# Designing a minibinder against FAM3D

One valine, set in a loop of the GG-type lectin domain of human FAM3D, lay against three aromatic side chains of the starting 84-residue minibinder. All structures and binding effects described here were predicted by computer, not measured in a laboratory.

Target sequence: NYFAFKICSGAANVVGPTMCFEDRMIMSPVKNNVGRGLNIALVNGTTGAVLGQKAFDMYSGDVMHLVKFLKEIPGGALVLVASYDDPGTKMNDESRKLFSDLGSSYAKQLGFRDSWVFIGAKDLRGKSPFEQFLKNSPDTNKYEGWPELLEMEGCMPPK

Starting binder: GKIVIDFPGSGYLIILEEIGYDEKTNTKTYELLFIVKNGNTSEELAQRFADLAARMFKEQLEMLDDDPDVEIEIKVKVKIKRRR

Predicted structure:
């Protein structure tokens, strides 16, 4: 009756993010399908089936690839997001609005080397209950200015 | 098998290789070789990154293995390279 999930953002620029949904590891360093920036997986909200996954380099890549991807998300999909290294440098007003429309409370302030994990959807009324955000604090974090890992684990009902 | 994890620009290379199997305990042993490419990272920080990677990759390898009852053990080795 419920989908189980576990999403971890990357630790510094060393250990990449992981995304698990219903005992399936969709994205992880050992699968070599994660990258710097934002890591996004799409899951059918009714069946739990994996629809796709992609990494977007938000430090040096072209943000319009992310924008196109977000606009093409099918209705009924769950959108799983995890940051790695730098999710914010290439963010623009359009990409922030697209994530906000998916239910994000923190995408509008996501910046350089912040840590972020998020599950959203196009049909969501209001804000997603599944979001964690940590502003990078170079003076106090444990990796000498590099992003700290966020971990979000829980269950959600199918659509 | 052997998994090479190299995030361009990070200055680190991780090599994860299966090195043994114990039938009695159903345990696969991997070696995680954590390489610092340019020596800018202290030994203490490098060890902390390697230990974190080992903890996380143990879980990932257990999830990916065909045998749901397998135990994964990871032995960590840290190598710091200096500029030539």
């Amino acid at each position: 009756n419920y989908f189980a999930f576990k999403i971890c953002s990357g630790a510094a620029n060393v250990v990449g993010p992981t995304m698990c949904f219903e005992d399936r590891m969709i994205m992880s360093p050992v699968k070599n399908n994660v990258g710097r920036g934002l890591n996004i997986a799409l899951v059918n909200g009714t069946t739990g089936a994996v629809l796709g996954q992609k990494a977007f380099d938000m430090y040096s890549g072209d943000v319009m690839h992310l924008v196109k991807f977000l606009k093409e998300i099918p209705g009924g999909a769950l959108v799983l997001v995890a940051s790695y290294d730098d999710p914010g440098t290439k963010m623009n007003d359009e990409s922030r609005k697209l994530f906000s429309d998916l239910g994000s409370s923190y995408a509008k302030q996501l910046g350089f080397r912040d840590s972020w994990v998020f599950i959203g959807a196009k049909d969501l009324r209001g804000k997603s209950p599944f979001e964690q955000f940590l502003k990078n604090s170079p003076d106090t974090n444990k990796y000498e200015g590099w992003p700290e890992l966020l971990e979000m684990e829980g269950c959600m009902p199918p659509k | 098998g052997k998994i090479v994890i190299d995030f361009p620009g990070s200055g680190y290379l991780i090599i994860l290789e299966e090195i043994g199997y114990d039938e009695k305990t159903n345990t696969k042993t991997y070696e995680l070789l954590f390489i610092v490419k340019n020596g800018n990272t202290s030994e203490e920080l490098a060890q902390r990154f390697a230990d974190l990677a080992a903890r996380m990759f143990k879980e990932q390898l257990e999830m990916l293995d065909d045998d749901p009852d397998v135990e994964i053990e990871i032995k960590v080795k840290v190598k710091i390279k200096r500029r030539r």

That valine was the target's Val14, met by the binder's Tyr12, Phe34 and Phe49. The binder's first strand ran past target Pro29, Val30 and Asn32, while its helix reached from target Glu144 to Met25. Each round was compared with the baseline, the best design up to that point.

## The first strand and its loop

Round 1 put proline in place of the binder's Phe7, a loop residue resting on target Val34 and Tyr84. Predicted affinity improved, and Pro7 entered the baseline. It touched target Val14 instead, and its rigid ring may have steadied the loop.

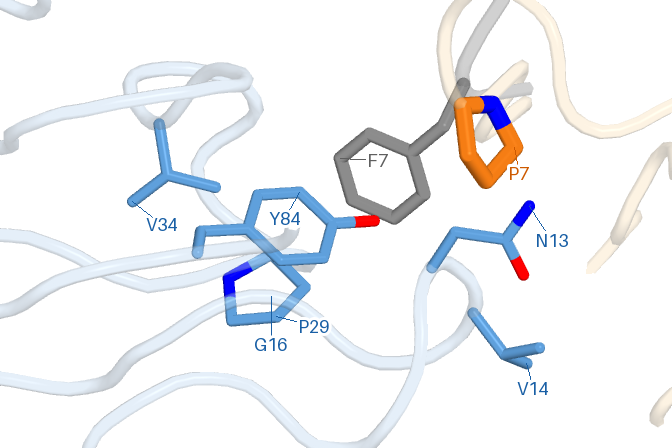
Proline (orange) in place of Phe7 (gray), with target residues including Val14, Val34 and Tyr84 in blue. The close-ups each come from a single predicted structure, whose polar contacts are dashed; the text follows the consensus of the predictions, so the two can differ.

Round 2 tried isoleucine in place of Val4, a strand residue whose backbone hydrogen-bonded to target Asn32. Computed binding showed essentially no change, so valine stayed. The bond persisted, as suits a contact made through the main chain.

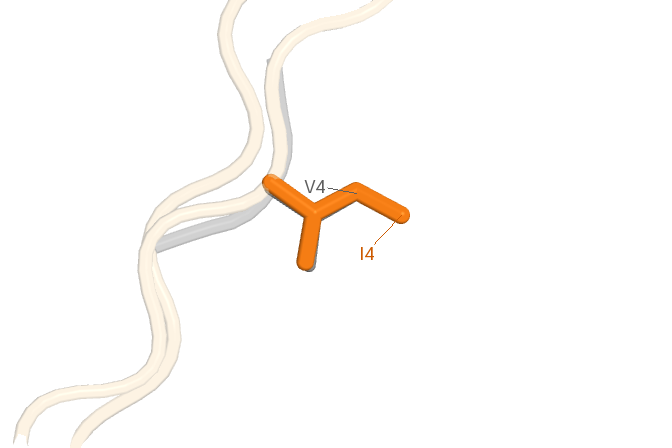
Isoleucine in place of Val4, with no target residue near enough to draw.

Round 3 repeated that mutation and added glutamine in place of Gly1, which had no lasting target contact. The pair left predicted affinity about as it was and was dropped. Gln1 found no partner either.

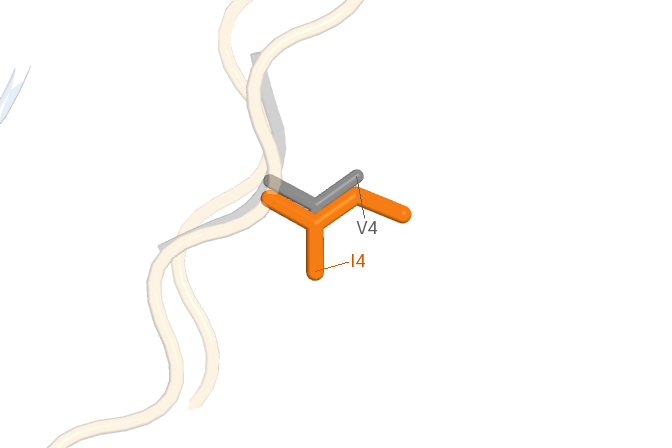
Isoleucine in place of Val4, shown without target residues.

## The helix and the loop

Round 4 combined asparagine in place of Pro7, which touched target Val14, with glutamate in place of Gln60. That helix glutamine lay against target Thr18, Met25, Pro29 and Val30 and hydrogen-bonded to the Val30 backbone. With both introduced, modelled binding was essentially unchanged, and neither was kept. Asn7 hydrogen-bonded to target Tyr84 and the Val14 backbone, and Glu60 added a bond to target Ser28, but lost first-strand contacts may have offset these gains.

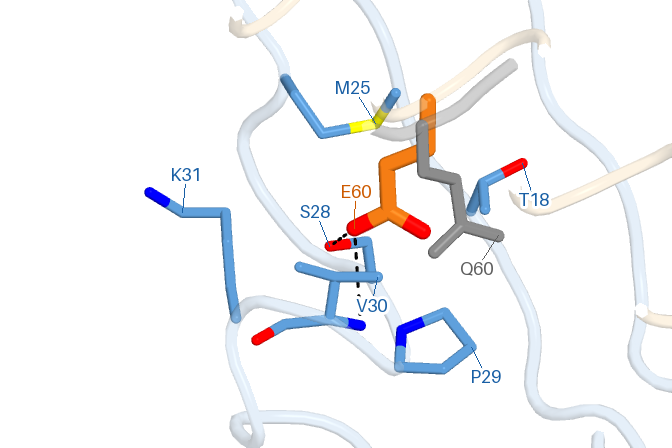
Glutamate in place of Gln60, with target Met25, Ser28 and Val30.

Round 5 put tyrosine in place of the same Gln60. Predicted affinity fell far below the baseline. Tyr60 touched target Met25, Val30 and Lys31 but made no hydrogen bond to Val30, and binder Phe57 lost that valine too. The ring was probably too bulky here.

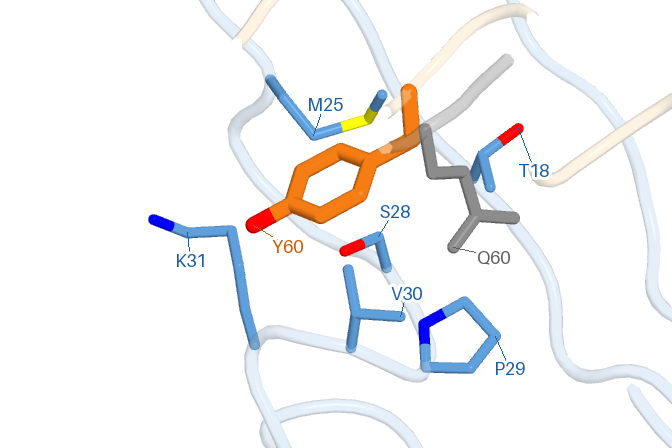
Tyrosine in place of Gln60, with target Met25, Val30 and Lys31.

Round 6 tried histidine in place of the loop's Ser10, which grazed target Asn13. The computed change in binding was a decrease. His10 hydrogen-bonded to target Asp85 and the Asn13 backbone, while contacts with target Pro29, Asn32 and Tyr143 lapsed elsewhere. The new bonds may not have repaid the cost of shedding water.

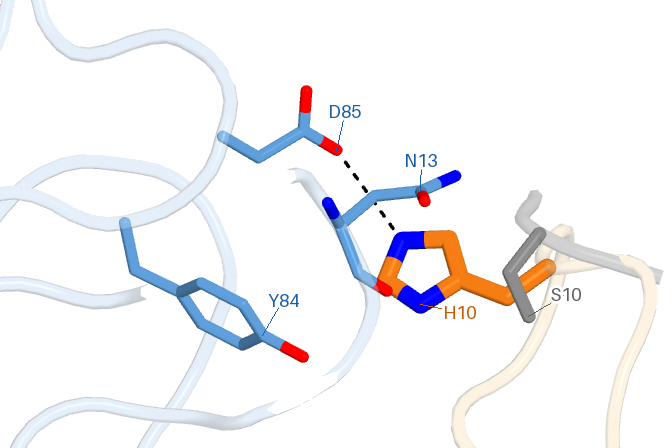
Histidine in place of Ser10, with target Asn13, Tyr84 and Asp85.

Round 7 paired glutamate in place of Gln60 with lysine in place of Met63, which lay across target Cys20, Asp23, Arg24 and Met25. Together they left expected affinity about the same, and the baseline stood. Lys63 formed a salt bridge with Asp23 but gave up Arg24 and Met25, possibly an even trade.

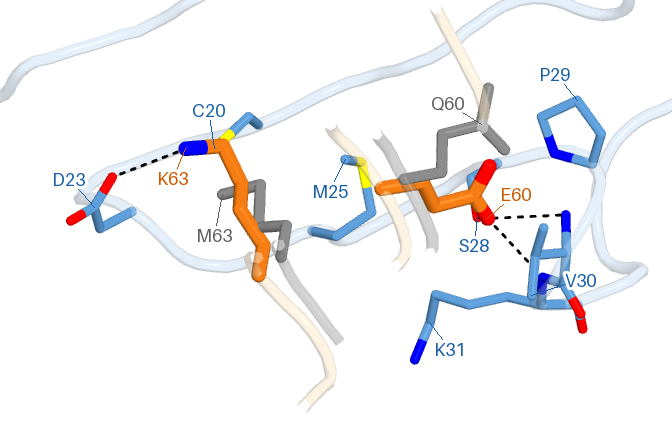
Glutamate in place of Gln60 and lysine in place of Met63, with target Asp23, Met25 and Val30.

## Around target Met25 and Val30

Round 8 put aspartate in place of the first strand's Ile3, which leaned on target Val30. With this mutation, predicted binding weakened. Asp3 made no lasting contact, and the strand also lost target Pro29 and Asn32. A short, charged side chain was presumably a poor partner for valine.

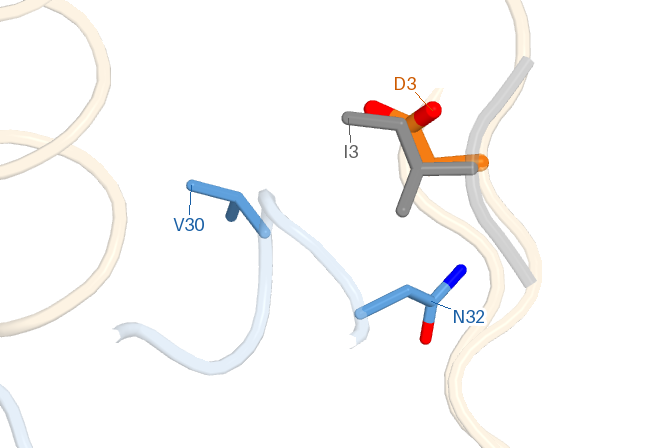
Aspartate in place of Ile3, with target Val30 and Asn32.

Round 9 tried phenylalanine in place of Met63, over the target patch around Cys20 and Met25. Predicted affinity held near the baseline, and methionine stayed. The ring touched the same residues, suggesting room for either hydrophobic shape.

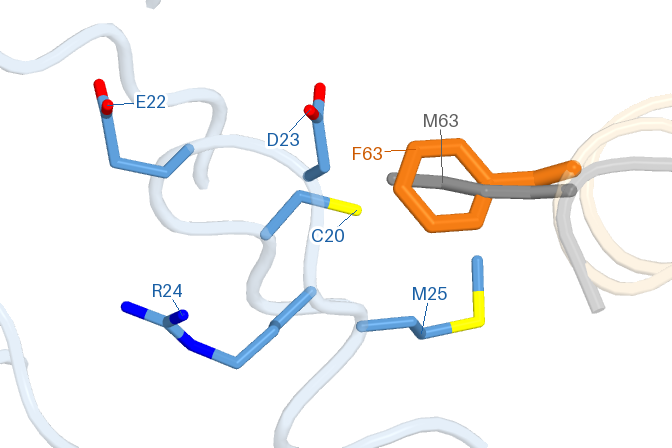
Phenylalanine in place of Met63, with target Cys20, Asp23, Arg24 and Met25.

Round 10 isolated glutamate in place of Gln60, the partner of the target's Val30 backbone. Computed binding showed no real change, so glutamine remained. Glu60 hydrogen-bonded to target Ser28 and the Val30 and Lys31 backbone but lost Thr18 and Pro29. Its glutamine-like shape probably let it fit where tyrosine had struggled.

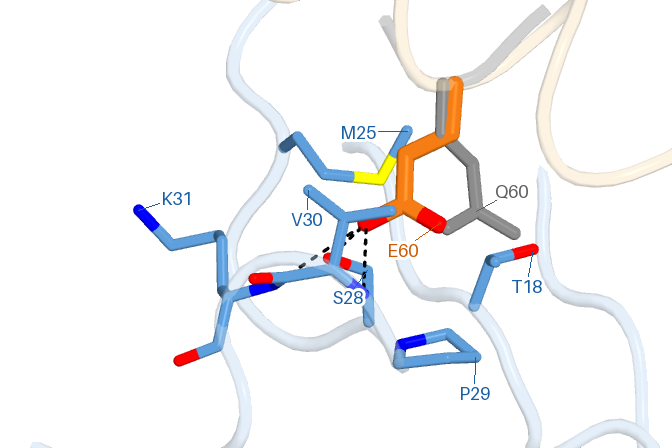
Glutamate in place of Gln60, with target Ser28, Val30 and Lys31.

Round 11 put tyrosine in place of the helix's Phe57, which covered target Pro29 and Val30. It left modelled affinity much as it was and was not kept. Tyr57 held both contacts and reached target Val15, so the shared ring apparently mattered more than the hydroxyl.

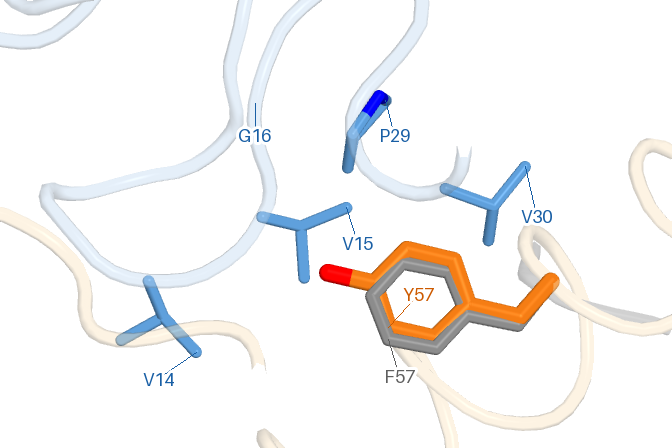
Tyrosine in place of Phe57, with target Val15, Pro29 and Val30.

## The loop, the second strand and the helix ends

Round 12 combined glutamate in place of Pro8, which rested on target Arg36, with asparagine in place of Leu45, which brushed target Glu144. With both introduced, predicted binding hardly moved, and the baseline stood. Glu8 still touched Arg36 but lay near the like-charged target Asp57, while Asn45 hydrogen-bonded to Glu144. Their effects may have cancelled.

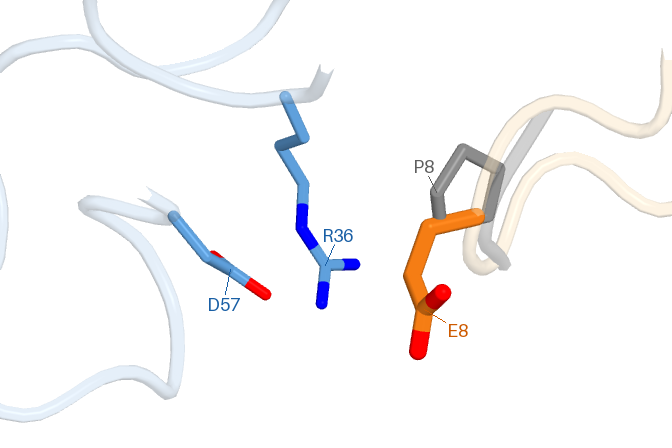
Glutamate in place of Pro8, with target Arg36 and Asp57.

Round 13 tried phenylalanine in place of Tyr12, a second-strand residue lying on target Val14. Predicted affinity diminished. The ring still met Val14, and although contacts with target Asn32, Lys142 and Tyr143 slipped elsewhere, the contacts did not explain why the hydroxyl mattered.

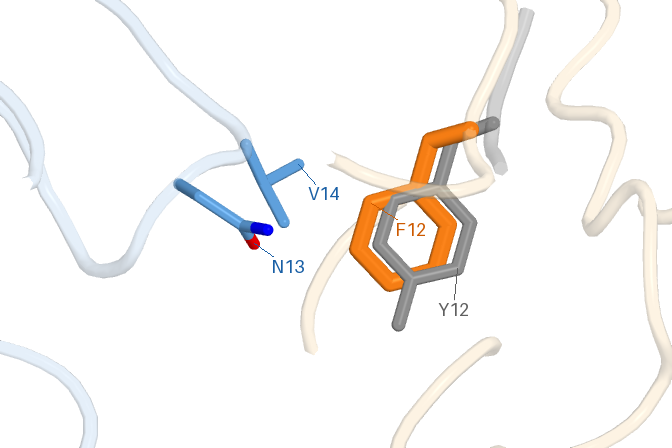
Phenylalanine in place of Tyr12, with target Asn13 and Val14.

Round 14 joined isoleucine in place of Val4, the backbone partner of target Asn32, with aspartate in place of Gly9, which skimmed target Asn13 and Arg36. Computed binding increased, and both entered the baseline. Asp9 formed a salt bridge with Arg36, and binder Glu59 regained one with target Lys6. Since Ile4 alone had been neutral, Asp9 was the likelier cause, though it was never tried separately.

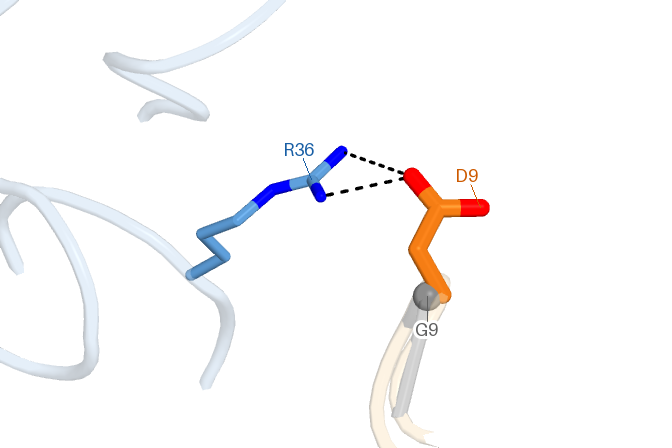
Aspartate in place of Gly9, with target Arg36.

Round 15 put asparagine in place of Pro7 and aspartate in place of Pro8, which touched target Val14 and Arg36 respectively. The pair greatly weakened predicted affinity. Asn7 hydrogen-bonded as in round 4, but Asp8 had no stable partner, and the first strand lost target Val30 and Asn32. Removing both prolines may have loosened the loop, though neither mutation could be blamed alone.

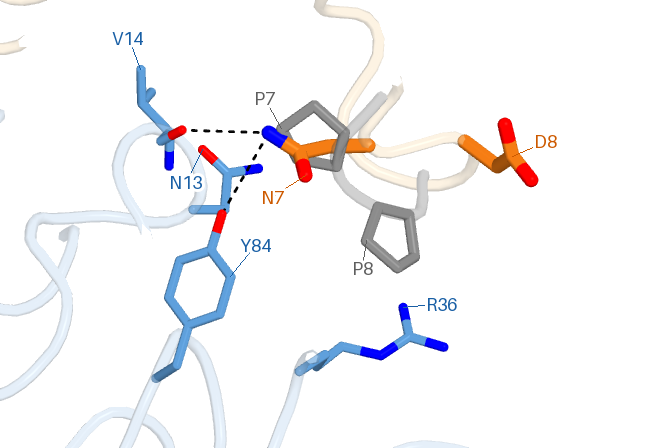
Asparagine in place of Pro7 and aspartate in place of Pro8, with target Val14, Arg36 and Tyr84.

Round 16 tried lysine in place of Glu62, a helix residue without a lasting target contact. When the charge was reversed, modelled binding was essentially unchanged, and glutamate stayed. Lys62 also found no partner, which probably explained the tolerance.

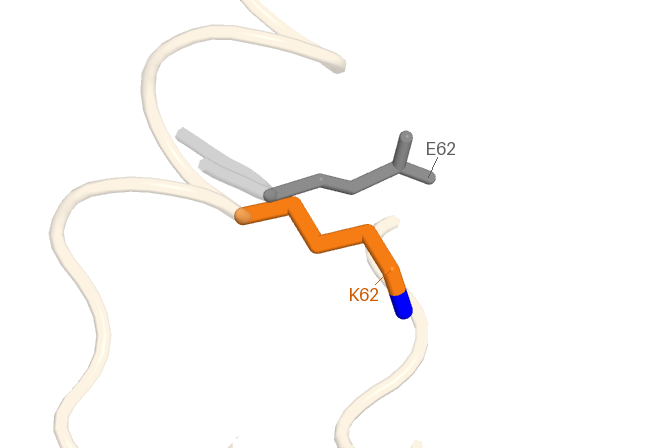
Lysine in place of Glu62, with no target residue near enough to draw.

Round 17 put methionine in place of the binder's Ile14, a second-strand residue that only just reached the target's Val14. Predicted affinity improved slightly, and the mutation was kept. Met14 settled against the valine, probably helped by its longer, flexible side chain, while binder Pro7 lost that contact.

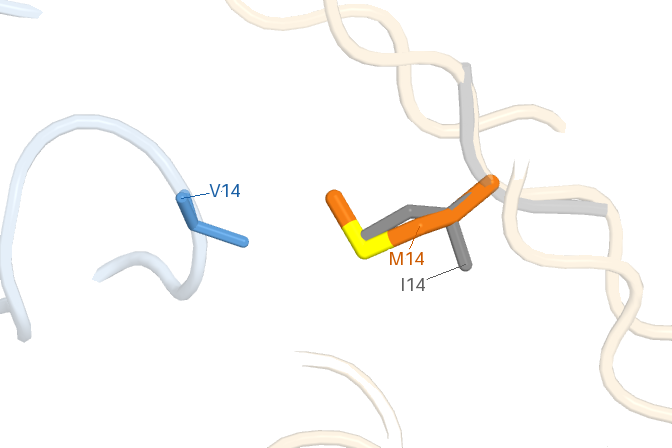
Methionine in place of binder Ile14, with target Val14.

## The whole interface

The best design carried Ile4, Pro7, Asp9 and Met14. It was predicted to bind far better than the starting binder, and its interface was modelled with confidence.

Final binder: GKIIIDPPDSGYLMILEEIGYDEKTNTKTYELLFIVKNGNTSEELAQRFADLAARMFKEQLEMLDDDPDVEIEIKVKVKIKRRR

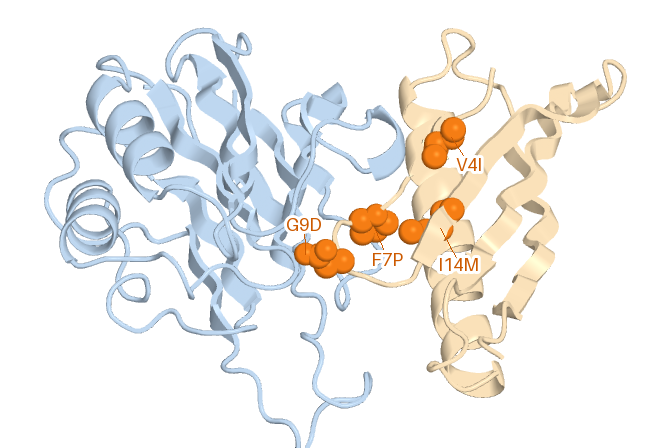
The final complex, with the target pale blue, the binder pale orange and the mutated side chains as orange spheres.

The predictions favored surrounding target Val14 with large aromatic or hydrophobic side chains at binder positions 12, 14, 34 and 49, with tyrosine preferred at 12. Target Pro29 and Val30 suited the nonpolar binder residues Ile3, Ile5 and Phe57. Binder position 60 took a slim polar side chain, glutamine or glutamate, while 62 and 63 were more forgiving. The binder's loop fared best with prolines at 7 and 8 and an aspartate at 9 facing target Arg36.

The predictions argued against tyrosine at 60, aspartate at 3, histidine at 10, and exchanging both loop prolines for asparagine and aspartate. Extra hydrogen bonds alone were no reliable sign of better predicted binding.